# Editing a minibinder against a bacterial DUF427 domain-containing protein

Target sequence: MPKAEFRGVTLAESAHTEVVEGNHYFPREAVAMALLEPSATRYTCPWKGEAEYFHLTVAGERVDDAAWSYPHPKAAAKRIANHLAFDTSKGIRVA

Starting binder, 63 residues: NQGERMENERITRLMILDKIEELEKEDPAVAAMSDEEKQVLVDALYPIYRAELLEYLKNGRKP

The site on this DUF427 protein is made largely of loops. Binder helix 1 lies against target P46, W47, A75 and A76 and reaches R79. Helix 3 also meets the target's C45 to W47 loop, while the binder's C-terminal tail runs past target N23, Y43, K48, W68 and Y70.

All structures and binding effects here are computed, and none has been measured. Each variant is compared with the template, meaning the best design so far.

## Helix 1 against the target loops

I11M replaces a binder isoleucine that rests against target W47 and A76. The edit is predicted to destabilize the complex severely. The binder can no longer be placed reliably, so there are no new contacts to interpret. Methionine is still hydrophobic, but its long, flexible chain may fit this spot less well than compact, branched isoleucine.

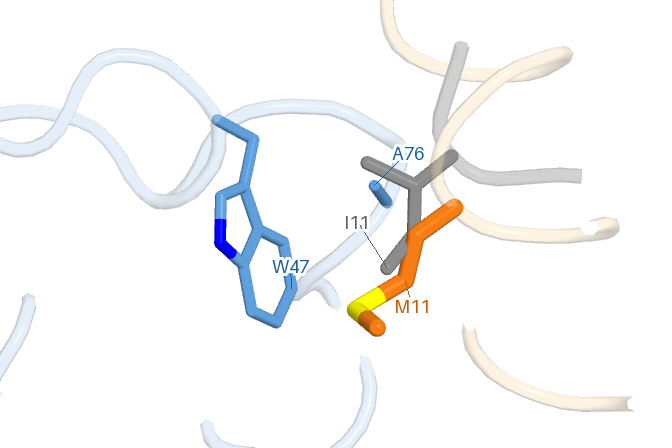
I11M beside target W47 and A76, with the old side chain in gray, the new one in orange and target residues in blue. Here and below, any dashes link polar atoms that lie close in one sampled model; a bond that most other predictions lack is treated as absent in the text.

E7G removes the binder glutamate that forms a salt bridge with target R79. This is expected to hurt badly, and the binding arrangement becomes uncertain. Glycine gives up the charge pair and also tends to loosen helices, so either effect could be responsible.

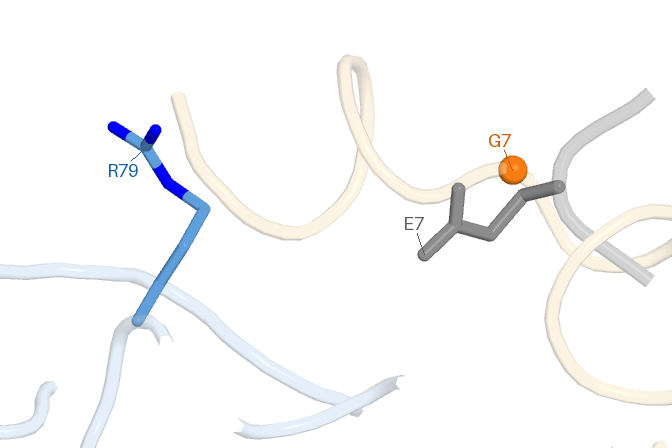
E7G with target R79.

Binder R10 donates a hydrogen bond to the backbone of target A76, while sitting near the like charge of target R79. Making R10Y is predicted to destabilize the complex. The tyrosine finds no lasting partner on the target, which suggests that the hydrogen bond is worth more than relief from the repulsion.

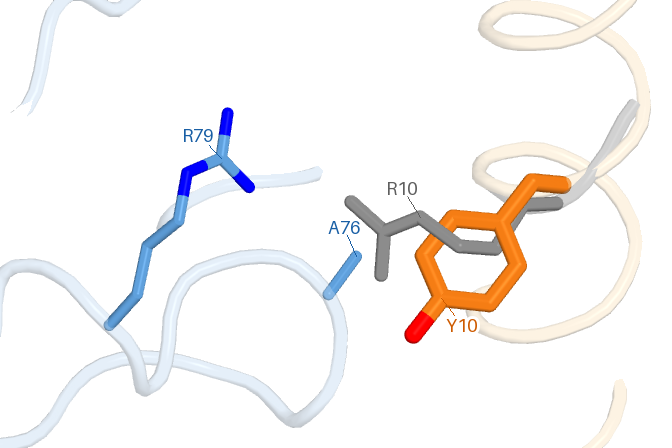
R10Y near target A76 and R79.

## Helix 3 and the tail

L53F puts an aromatic ring in place of a helix 3 leucine that touches target W47. It is predicted to stabilize the complex, and this variant becomes the template. F53 keeps the W47 contact, plausibly offering the indole a broader surface. Binder Y56 also switches its hydrogen bond from target Y43 to E21, so some of the benefit may be indirect.

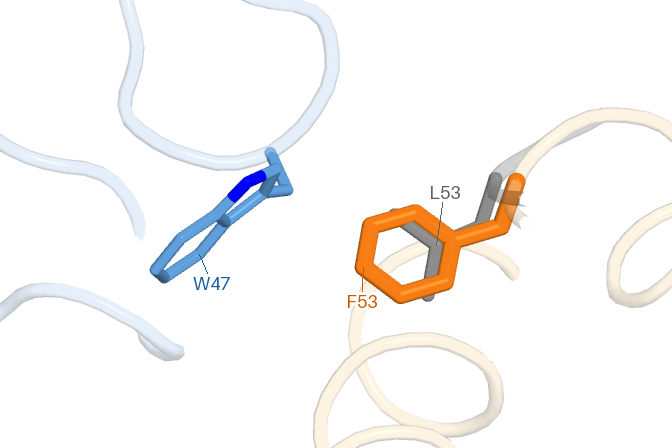
L53F beside target W47.

R61P edits the binder's tail. In the starting design R61 hydrogen-bonds to target N23, T88 and the G22 backbone, but in the current template it has no persistent contact. Predicted stability is about the same, and the template keeps arginine. Proline does not engage the target either, so there is probably little to lose or gain.

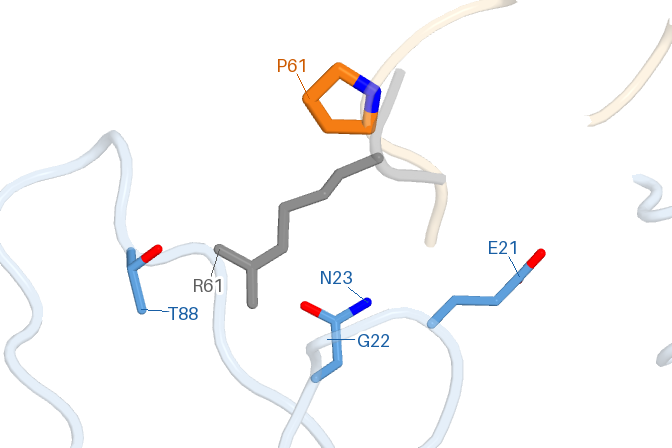
R61P with target E21, G22, N23 and T88.

## The helical face around target W47 and A76

I11M is now made on the F53 template, where the isoleucine still contacts target W47 and A76. Again it is expected to hurt greatly, and no dependable bound structure emerges. The larger residue at binder position 53 apparently does nothing to accommodate methionine.

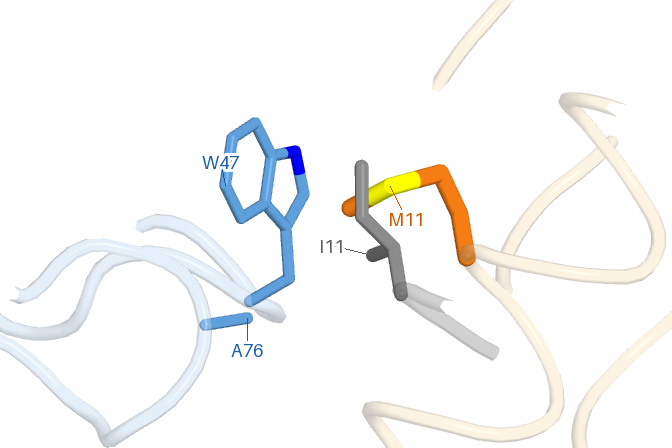
I11M with target W47 and A76.

Binder M15 lies across target P46 and W47, and M15Y exchanges it for a rigid ring. The edit is predicted to destabilize the complex strongly. Y15 keeps P46 but loses W47, and binder Y56 loses its hydrogen bond to target E21. A new salt bridge between binder D18 and target K74 does not compensate. The bulky ring may shift the helices on the site.

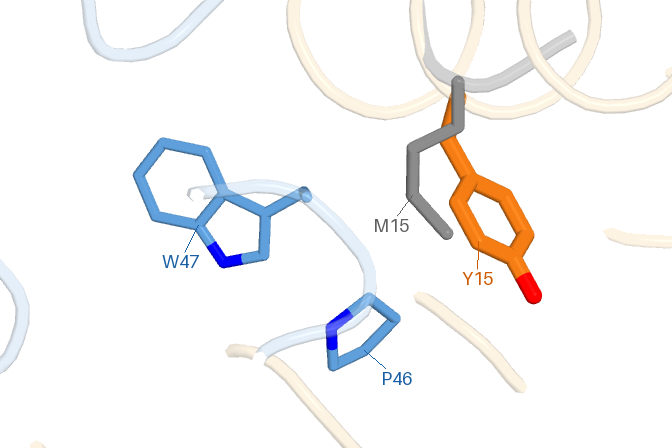
M15Y next to target P46 and W47.

R10Y on the F53 template again replaces the arginine that bonds to the backbone of target A76, close to R79. This time it is expected to hurt severely. As before, tyrosine makes no stable contact, probably because a stiff ring cannot position a hydrogen-bond donor as flexible arginine does.

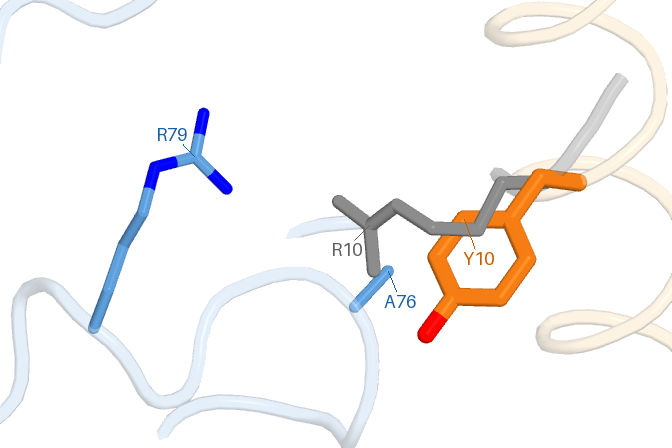
R10Y alongside target A76 and R79.

F53I swaps the binder ring lying against target W47 for a beta-branched aliphatic side chain. A large destabilization is predicted, with no trustworthy placement of the binder. Isoleucine may fall short of the tryptophan, and it is less comfortable in a helix than the original leucine.

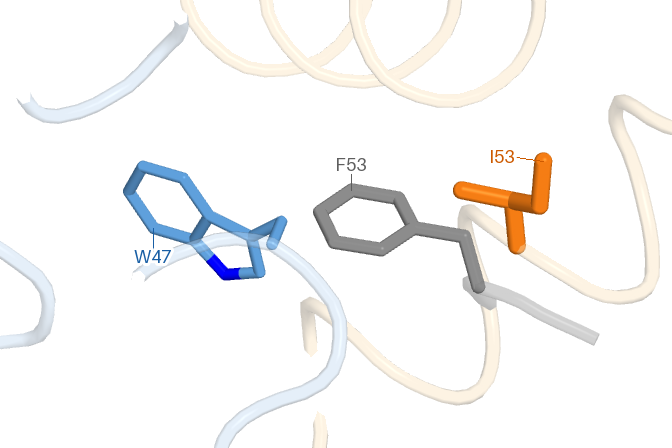
F53I beside target W47.

With I11T, the binder residue contacting target W47 and A76 keeps its beta branch but becomes smaller and polar. The edit is expected to hurt badly, and the docking is left unresolved. Together with the methionine variants, this suggests that the position needs both isoleucine's shape and its nonpolar bulk.

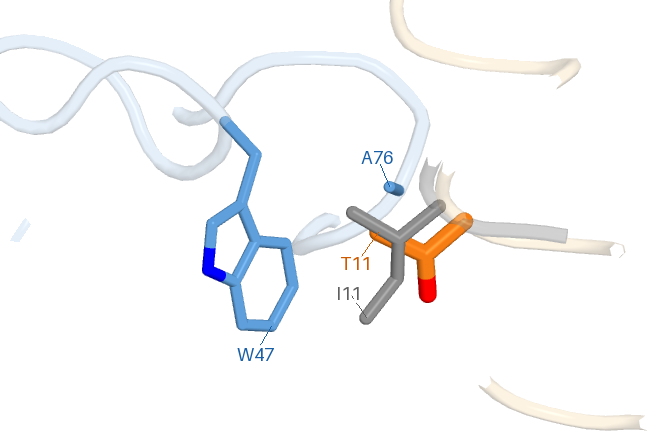
I11T with target W47 and A76.

F53V puts a small branched residue where the binder's phenylalanine meets target W47. It is predicted to destabilize the complex sharply. No reliable geometry is available, but the series suggests that reach matters: phenylalanine does best, leucine is workable, and both beta-branched residues fare poorly.

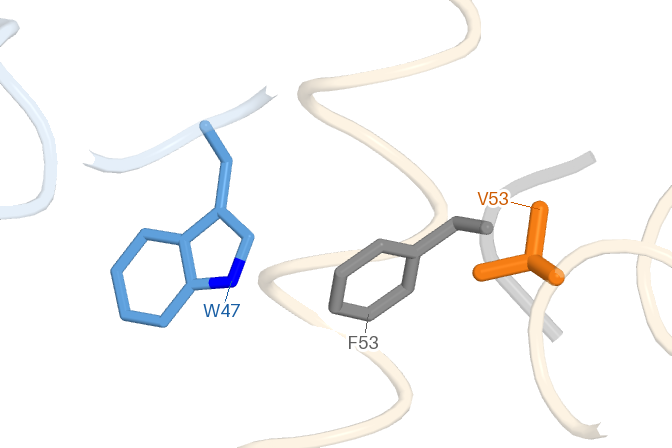
F53V next to target W47.

## Helix 1 away from the contact surface

T12I makes a binder threonine with no regular target contact more hydrophobic. The edit is expected to help, and it joins L53F in the template. I12 does not engage the target either, so the contacts do not explain the gain. Better packing within the binder, next to I11, is one possibility.

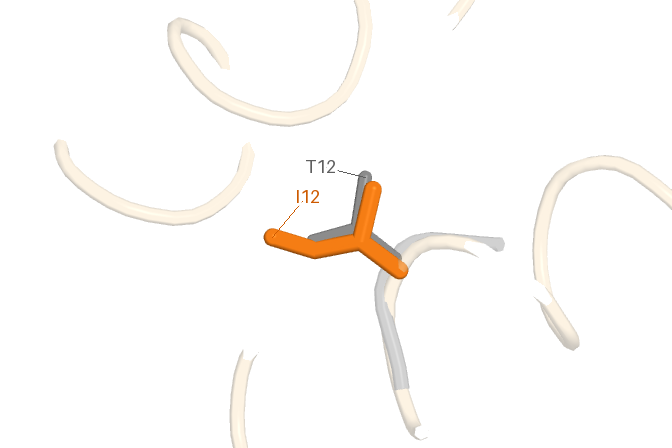
T12I, with no target residue close enough to be drawn.

R5E reverses the charge of another binder residue that has no settled partner on the target. Predicted stability is essentially unchanged, and R5 stays. The glutamate also remains clear of the target, which probably explains why the sign of the charge matters little.

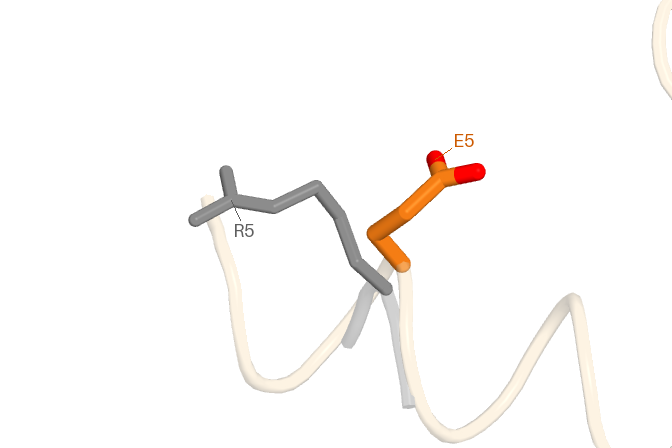
R5E, with no target residue near enough to show.

## Around target E21

Y56F removes the hydroxyl from a binder tyrosine that hydrogen-bonds to target E21 and nestles against E21, C45, P46 and W47. This is predicted to destabilize the complex greatly. F56 retains only the P46 contact. Since the ring is otherwise the same, the hydroxyl likely anchors it in the orientation needed to cover the loop.

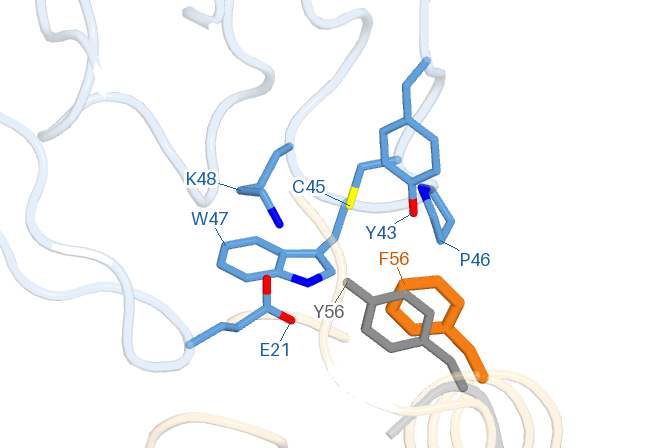
Y56F among target E21, Y43, C45, P46, W47 and K48.

Y56Q replaces the same tyrosine, with its bond to target E21 and its packing along C45 to W47, by a flexible amide. The variant is expected to hurt a great deal, and its binding mode is unclear. Glutamine can donate a hydrogen bond but has no ring, so the two edits together suggest that both features are needed.

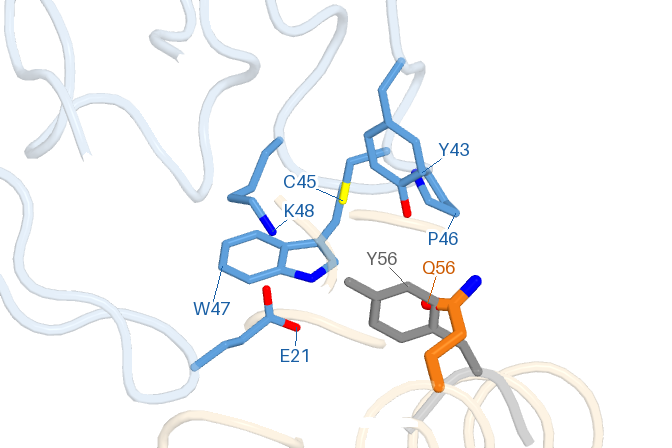
Y56Q with target E21, Y43 and C45 through K48.

In this template binder R61 hydrogen-bonds to target T88, and R61L makes it nonpolar. The predicted effect is neutral, so the edit is not carried forward. Leucine has no sustained contact with the target. As proline is tolerated too, the arginine's hydrogen bonds, which vary between templates, seem to contribute little.

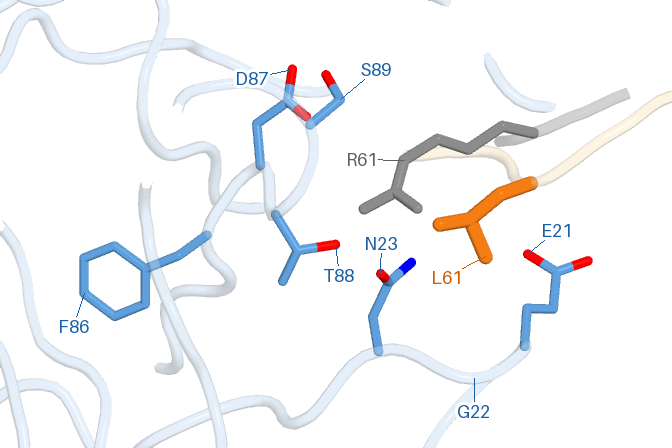
R61L near target E21 through N23 and F86 through S89.

Binder K62 leans on target E21 and bonds through its backbone to target N23. K62R is predicted to stabilize the complex and enters the template. R62 preserves those interactions and adds a salt bridge to E21, although binder P63 loses its contact with target Y53. The charge is unchanged, so the gain likely comes from the reach and geometry of the guanidinium group, which pairs well with a carboxylate.

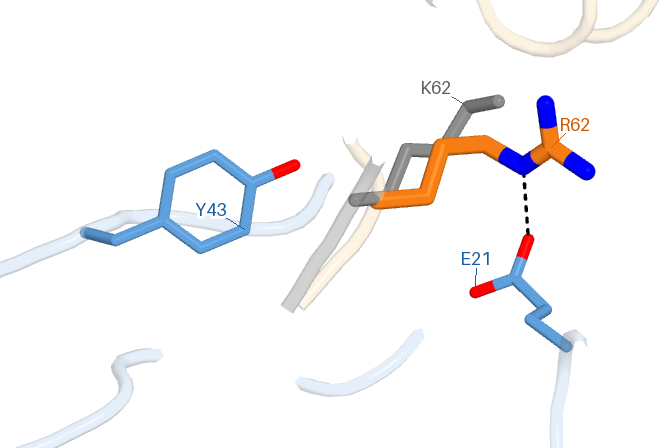
K62R with target E21 and Y43.

## Helix 1 beside target K74

D18E adds a methylene to a binder aspartate that only grazes target K74 and A75. It is expected to hurt severely, and the template keeps D18. E18 both presses against K74 and forms a salt bridge with it, so the contacts do not account for the loss. An exposed ion pair may simply repay too little of the cost of desolvating and ordering its side chains.

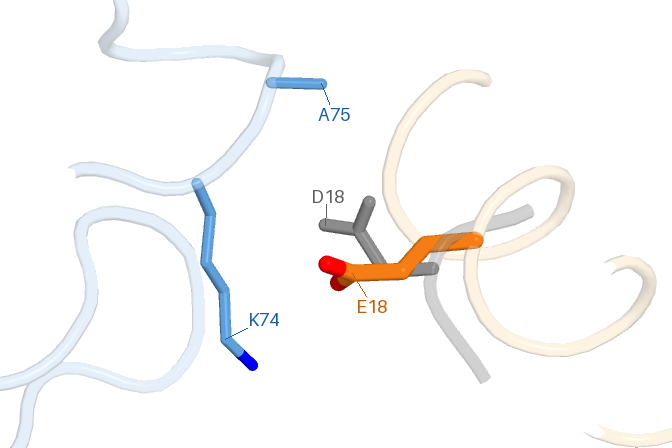
D18E beside target K74 and A75.

## The whole interface

The best design carries L53F+T12I+K62R. Its complex is predicted to be far more stable than the starting one, and its interface is modelled with confidence.

Final sequence: NQGERMENERIIRLMILDKIEELEKEDPAVAAMSDEEKQVLVDALYPIYRAEFLEYLKNGRRP

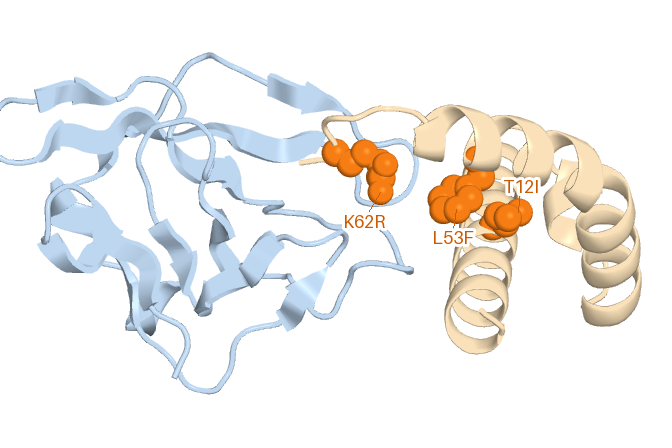
The final complex, with the target in pale blue, the binder in pale orange and the side chains that differ from the start as orange spheres.

The predictions favor a closely fitted hydrophobic surface around target W47: isoleucine at binder position 11, methionine at 15, phenylalanine at 53 and tyrosine at 56, whose hydroxyl reaches target E21. Around that core they favor specific polar partners, with binder E7 paired to target R79, R10 to the backbone of target A76, and R62 to target E21. Binder L14 and P63 also sit in the interface, although no variant tests them. Isoleucine is preferred to threonine at position 12 without a direct contact, while positions 5 and 61 tolerate the edits tried.

The predictions argue against methionine or threonine at 11, beta-branched residues at 53, tyrosine at 10 or 15, glycine at 7, and losing either the ring or the hydroxyl at 56. They also favor leaving aspartate at 18: both variants that gain a salt bridge to target K74 are expected to bind much less well.